# Recognizing a mixed nonpolar and acidic surface on DsrE2

A surface that places small nonpolar side chains beside glutamates poses two chemical problems. A binder has to fit closely enough to displace water from the hydrocarbon, while leaving the nearby charges solvated or paired. The sulfur carrier protein DsrE2 presented such a site to a helical minibinder of 89 residues.

Target sequence: MEQKKLAIIATKGSLDWAYPPFILASTAAALGYEVQVFFTFYGLQLLKKKPNLEVTPLGNPGMPMPMGMDKWFPVLGLALPGMQGMMTAMMKQKMKSKGVASIEELRELCQEAEVKMIACQMTVDLFDMPKAEFIDGVEYAGAAAFFEFAGESDICLYI

Starting binder sequence: GAEDEAIRAKLEAIVRIALLHEGMGDSRTANGIAEFLRRETREAFARHPQLRPSVKRRLTRAARASEREYGSDAVRELGDRFLRWVRAQ

Predicted complex (target, then binder):
């Protein structure tokens, strides 16, 4: 049977959005898929050696709050100093308690399982991001490289 | 060589991903990955028989490390079952 292909575009650099691209890519690779992930815009934060990702509860007004407080509080109240850090710590602890590997571990597993990681060169240039801050094994390319693979892919996801 | 290490690293990664899913409670995905892993390991031994001892050592180390890291009876059972299969190859 012909090997199936998965293409992922990863566009977000917050902790809460970092898990799906790596979980799906690593799982697909471990099921025999050929996988490429194209990191663009804020998704490039996922490729930093020290990603230091934080959750984005402020940017998601549909996120439920305890005791229905989301109906009473303006979402901007979650922008208070320290709140993002506390939510980040709570999410990391919750993921750990449920046995979910860290972002760094999932990313390493992806690379070892031969998931190809492509950093969008236009975004690197746009944000003046030093390539030395990125992990090894990343290819730098433009959108044409993505379409060369994605045009032949069986599954293409935008995350 | 570099190709030999790539083969060992890939098989190691697949063991770790299988046991990660078992640790998260997704036994169906873990078992599907384990089936693929057995196929890939058998093919690696057929194509590169000289790698058999080093691959067996690497997979044993990876499974044991994953059993310690993810820490459940289910992870231990799946890992031990896979290692019994590996030793028979």
């Amino acid at each position: 049977m012909e090997q199936k292909k998965l293409a992922i575009i990863a566009t977000k650099g917050s902790l809460d959005w970092a898990y799906p691209p790596f979980i799906l890519a690593s799982t697909a690779a471990a099921l025999g898929y050929e996988v490429q992930v194209f990191f663009t815009f804020y998704g490039l934060q996922l490729l930093k050696k020290k990603p230091n990702l934080e959750v984005t509860p402020l940017g998601n007004p549909g996120m439920p709050m305890p005791m229905g407080m989301d109906k009473w509080f303006p979402v901007l109240g979650l922008a208070l100093p320290g709140m993002q850090g506390m939510m980040t710590a709570m999410m990391k602890q919750k993921m750990k308690s449920k046995g979910v590997a860290s972002i760094e571990e999932l990313r390493e597993l992806c690379q070892e399982a031969e998931v190809k990681m492509i950093a969008c060169q236009m975004t690197v240039d746009l944000f003046d991001m030093p390539k030395a801050e990125f992990i090894d094994g990343v290819e730098y390319a433009g959108a044409a490289a993505f379409f060369e693979f994605a045009g032949e892919s069986d599954i293409c996801l935008y995350i | 060589g570099a190709e030999d290490e790539a083969i060992r690293a890939k098989l190691e990664a697949i063991v770790r991903i299988a046991l990660l899913h078992e640790g998260m409670g997704d036994s169906r995905t873990a078992n599907g990955i384990a089936e693929f892993l057995r196929r890939e390991t058998r093919e690696a031994f057929a194509r590169h028989p000289q790698l058999r001892p080093s691959v067996k050592r690497r997979l044993t180390r990876a499974a044991r490390a994953s059993e310690r890291e993810y820490g459940s009876d289910a992870v231990r059972e799946l890992g031990d079952r896979f290692l019994r299969w590996v030793r028979a190859q």

All structures and outcomes described here were predicted by computation, and none was measured. Each design was made from the reference, meaning the best design up to that point, and compared with it.

## The acidic flank and its neighboring loop

The substitution E69Q neutralized a glutamate on binder helix 3 that lay close to the like charge of target E105. Predicted affinity was essentially unchanged, and the starting design remained the reference. Q69 formed a hydrogen bond to E105, but binder L20 and M24 lost their contacts with target A101 and V100, which may have offset any benefit.

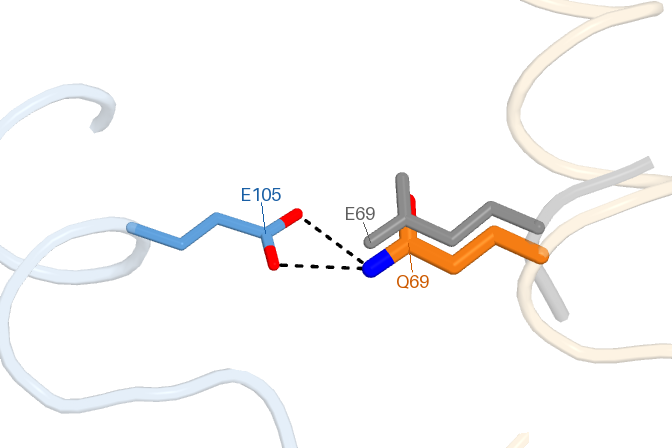
E69Q is shown beside target E105, with the old side chain in gray, the new one in orange and the target in blue. Only one of the repeated predictions is pictured each time, with dashes for its possible hydrogen bonds; the text counts only contacts that most of the models share.

The next design combined M24H and Y70F. Binder M24 had rested against target V100, and Y70 had donated a hydrogen bond to target E105. Predicted binding was stronger, and the pair was carried forward. H24 still touched V100, while F70, lacking the hydroxyl, lay against target G99. Binder L20 lost contact with target A101. These contacts did not readily explain the gain, and neither substitution could be credited alone.

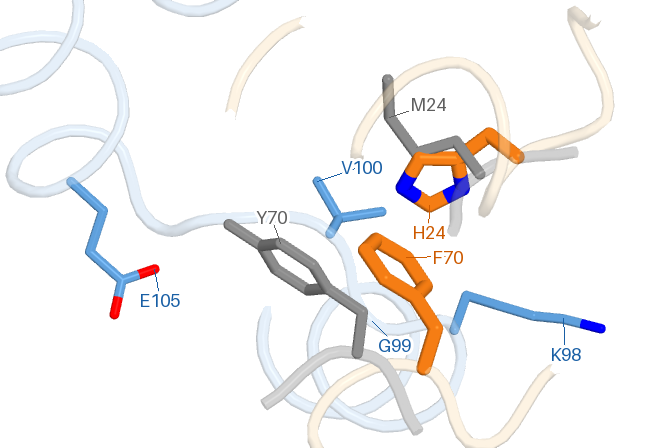
M24H and Y70F are shown with target K98, G99, V100 and E105.

## The middle of helix 1

K10Y and I17A altered two residues of binder helix 1. K10 had formed a salt bridge with target E114, and I17 had nestled among target S26, A30 and L109. Predicted affinity decreased sharply, and both were discarded. The complex could not be modelled reliably. Losing either the ion pair or the central nonpolar bulk could have been responsible.

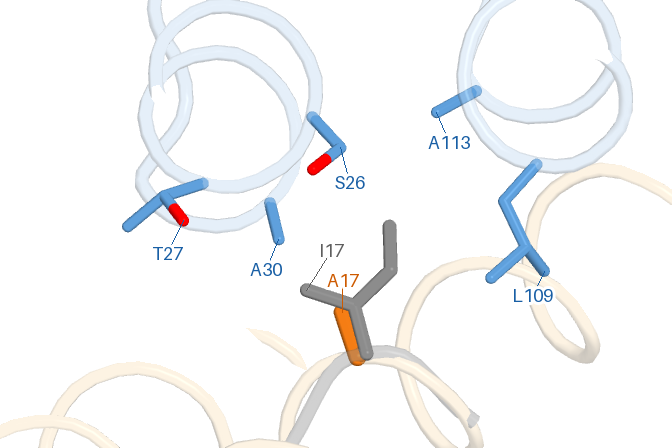
I17A is overlaid on the reference pose, near target S26, A30 and L109.

A13M lengthened a binder side chain whose methyl group sat against target E112 and A113. This design was expected to be a much weaker binder, so alanine stayed. No dependable binding geometry emerged, suggesting that the helices approached too closely here to admit methionine.

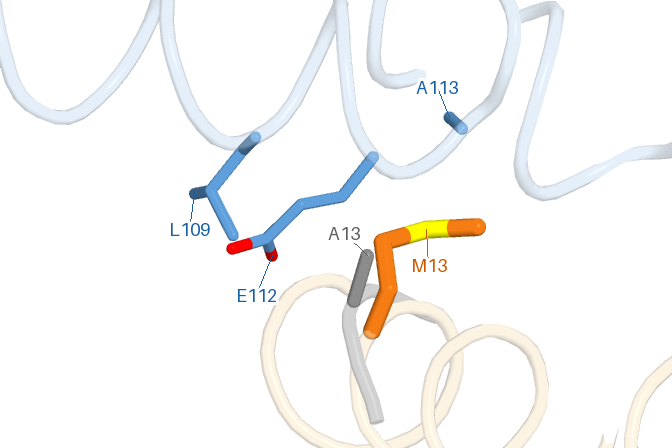
A13M is shown with target L109, E112 and A113.

## Helix 2 at the end of a target helix

On binder helix 2, F36T replaced an aromatic ring that covered target A30, L31 and G32. Predicted binding was about the same, and the reference stood. Threonine still reached A30 and L31, so the large ring was apparently dispensable.

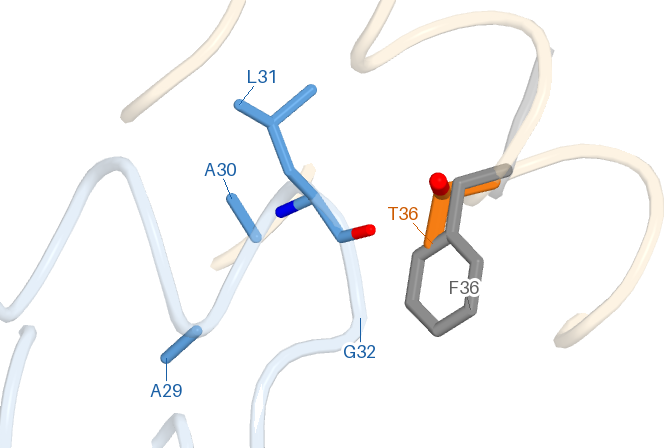
F36T is shown beside target A29 through G32.

F36N exchanged the same ring, with its contacts to target A30, L31 and G32, for a short amide. The substitution was predicted to boost binding and entered the reference. N36 touched L31 and formed a hydrogen bond to the A30 backbone, while binder K10 gained contact with target A113. Carbonyls at the end of a helix often lack partners within it, and asparagine probably supplied a donor that phenylalanine lacked and threonine did not position.

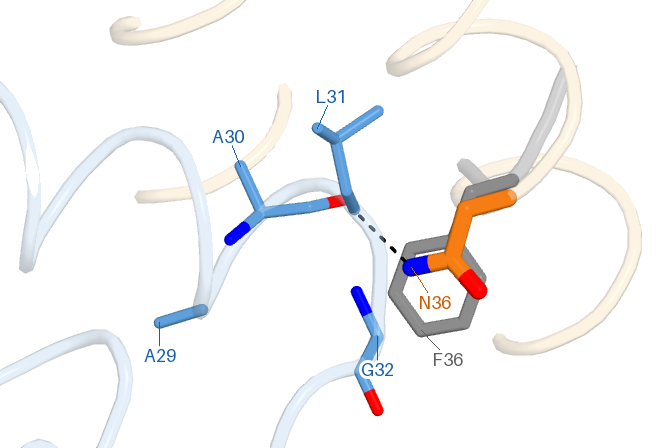
F36N is shown beside target A29 through G32.

## Along the face of helix 1

I14V shortened a binder side chain touching target A30, and the accompanying H21Q replaced a ring that both leaned on target T27 and hydrogen-bonded to it. Predicted affinity was lower, and neither was kept. V14 still met A30, and Q21 preserved the hydrogen bond but not the packing. Binder H24 also lost contact with target V100. A looser fit was the likely cause, although the two substitutions were not separated.

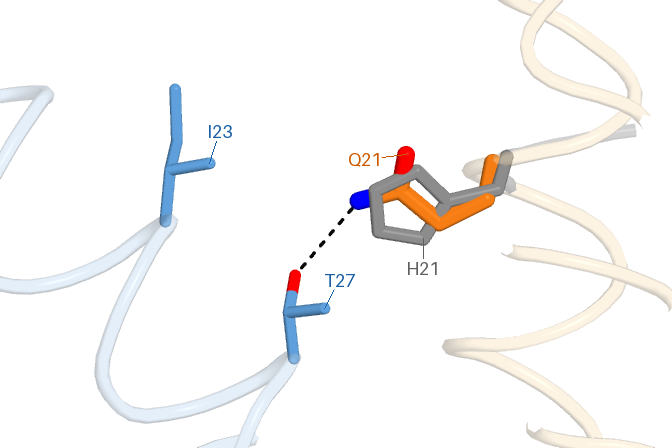
H21Q is shown with target I23 and T27.

A9R was paired with I17P. Binder A9 had only grazed target E112, whereas I17 had engaged target S26, A30 and L109. Predicted binding was far weaker, and the reference was retained. The binder could not be placed with confidence. Proline was the likelier culprit, since it offers less reach than isoleucine and interrupts the backbone hydrogen bonds of a helix.

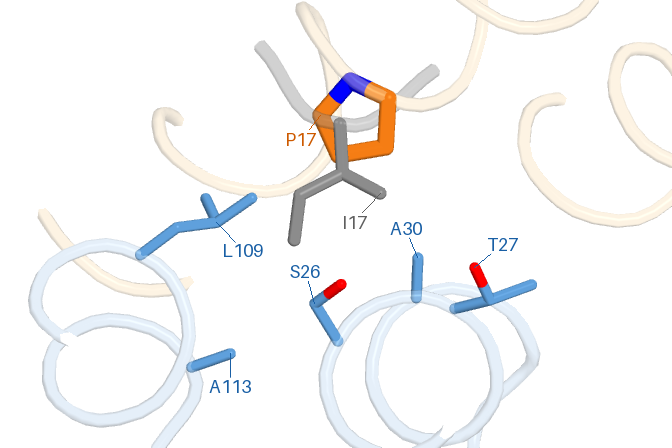
I17P is shown among target S26, T27, A30, L109 and A113.

## Helix 3 and the acidic flank

E69R reversed the charge of the binder glutamate lying near target E105. Predicted affinity increased, and this design became the reference. R69 formed a salt bridge with E105, lay against target G99 and hydrogen-bonded to its backbone. Binder L20 also regained target A101. Because neutral glutamine had made little difference in the starting background, the gain probably required arginine's positive charge and reach, beyond simple relief of repulsion.

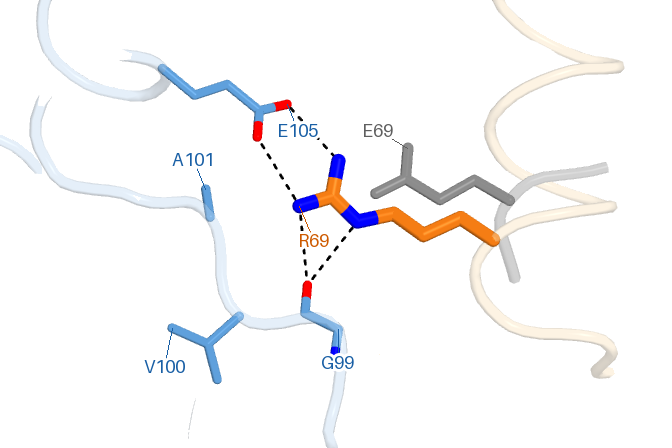
E69R is shown with target G99, V100, A101 and E105.

## The nonpolar center and its rim

I17M and I33S changed two binder isoleucines, the first touching target S26, A30 and L109 and the second target A30 and L31. Together they were predicted to diminish binding and were dropped. M17 preserved the contacts at its position, but S33 no longer reached L31, and binder L20 lost target A101. Reduced cover of L31 was a plausible cause, though methionine's flexibility may also have contributed.

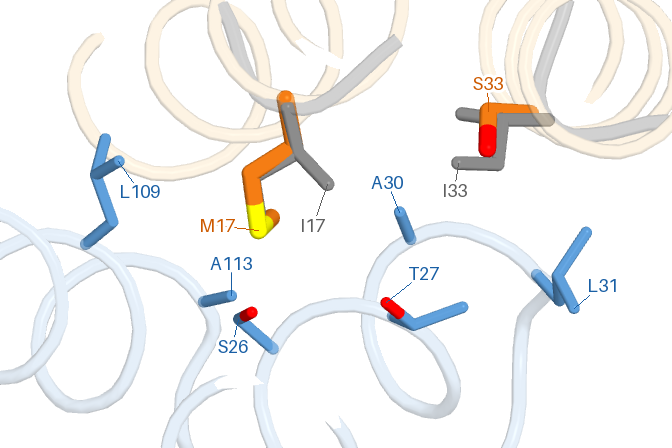
I17M and I33S are shown with target S26, A30, L31 and L109.

I14L moved the branch point of a binder side chain resting on target A30. Predicted affinity held steady, so isoleucine remained. Leucine touched both A30 and target A113, suggesting that the position accommodated either shape and gained little from the added contact.

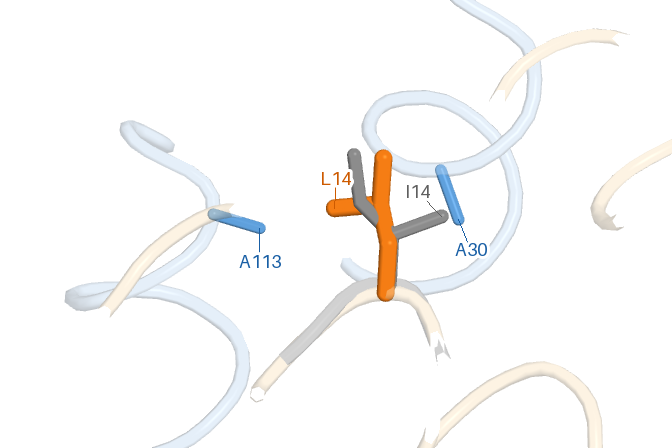
I14L is shown with target A30 and A113.

Another design joined A9R with R28E. Binder A9 had scarcely reached target E112, and binder R28, on helix 2, had no persistent partner on the target. The design was expected to bind about as well as the reference and was not adopted. R9 lay against E112, while E28 remained unengaged, consistent with both positions being peripheral.

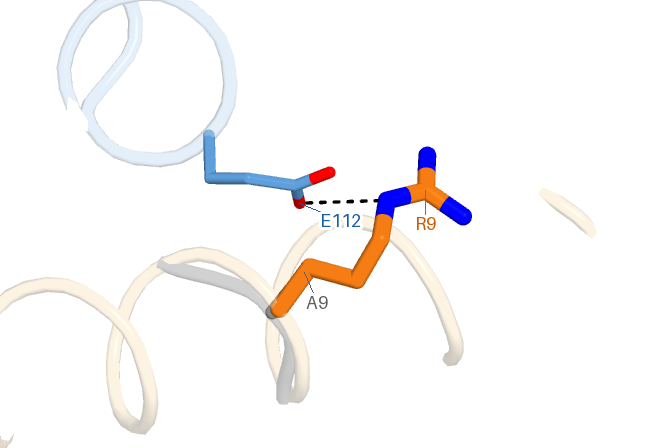
A9R is shown beside target E112.

H24M and N36H were made together. Binder H24 had contacted target V100, while N36 had touched target L31 and hydrogen-bonded to the target A30 backbone. Predicted binding was weaker, leaving the reference in place. M24 still met V100, and H36 covered target A30, L31 and G32 without the hydrogen bond. That loss offered a reasonable explanation, but the return to methionine could also have mattered.

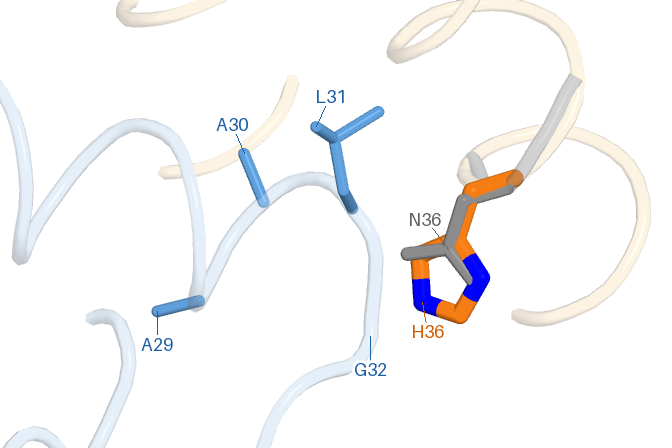
N36H is shown beside target A29 through G32.

I17K introduced a charge where the binder isoleucine had fitted against target S26, A30 and L109. Predicted affinity was much lower, and the substitution was rejected. No reliable arrangement of the complex was found. An ammonium group would probably have had to shed water here without a compensating partner.

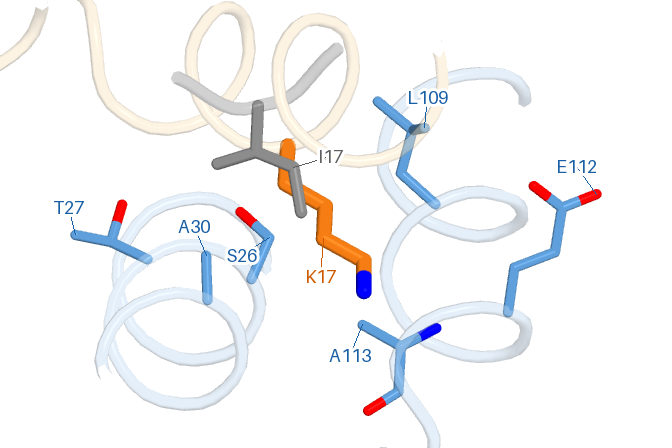
I17K is overlaid on the reference pose, near target S26, A30 and L109.

I33K put lysine in place of the helix 2 isoleucine that covered target A30 and L31. It was predicted to diminish binding greatly, and isoleucine was retained. K33 touched the same residues, so the contacts alone did not explain the result. The cost of holding a charge against a nonpolar patch was a likely reason.

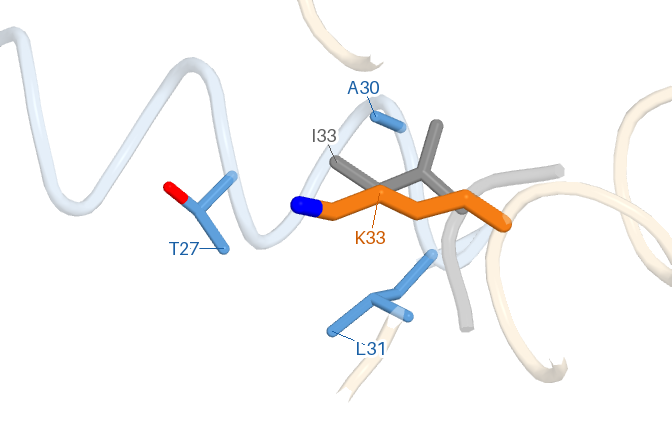
I33K is shown with target T27, A30 and L31.

On its own, A9R extended the binder alanine that had just brushed target E112. Predicted affinity hardly changed, and the reference stood. R9 lay against E112 and formed a salt bridge with it. At the rim, competition from water and the cost of ordering a long side chain may have cancelled the attraction.

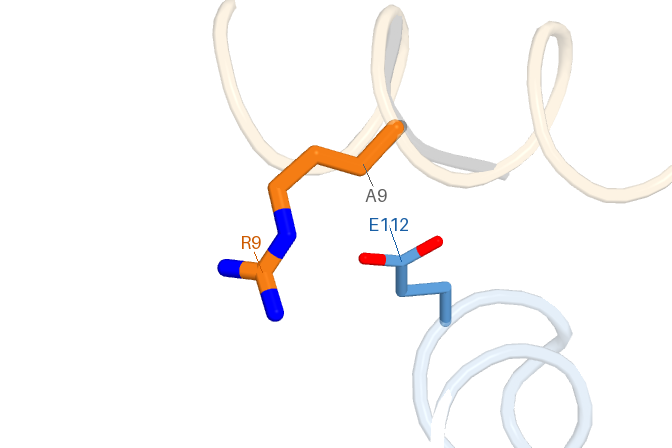
The single substitution A9R is shown with target E112.

## The interface as a whole

The best design overall carried M24H, F36N, E69R and Y70F. Its interface was modelled with confidence, and its predicted affinity was far higher than that of the starting binder.

Final binder sequence: GAEDEAIRAKLEAIVRIALLHEGHGDSRTANGIAENLRRETREAFARHPQLRPSVKRRLTRAARASERRFGSDAVRELGDRFLRWVRAQ

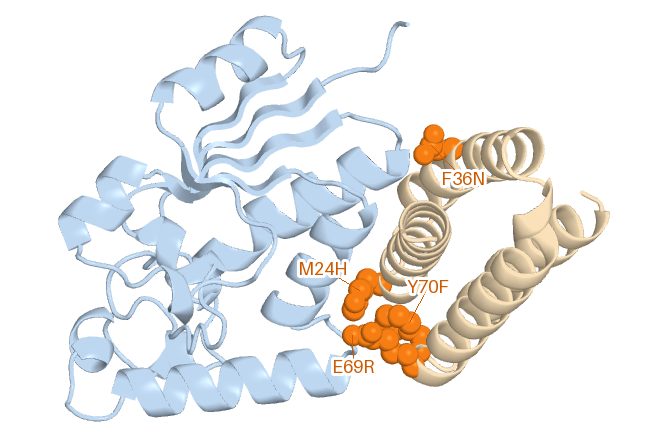
The final complex is shown with the target in pale blue, the binder in pale orange and the side chains that differ from the start as orange spheres.

The predictions favored a nonpolar center, with binder I17 and I33 covering target A30, L31 and L109, isoleucine or leucine at binder position 14, and a small residue at 13. Around it, the best design retained binder K10 and R16 against target glutamates, L20 on target A101 and H21 on target T27, although none was varied alone.

At the edges, the predictions favored polar groups that reached the target backbone: asparagine at binder position 36 for target A30, and arginine at 69 for target G99, where it also paired with target E105. Binder H24 and F70 were favored as a pair beside the target loop, whereas an added salt bridge from position 9 brought no clear benefit. The changes to avoid, as modelled, were lysine at binder position 17 or 33, bulk at 13, and probably proline or a loss of nonpolar volume in the center.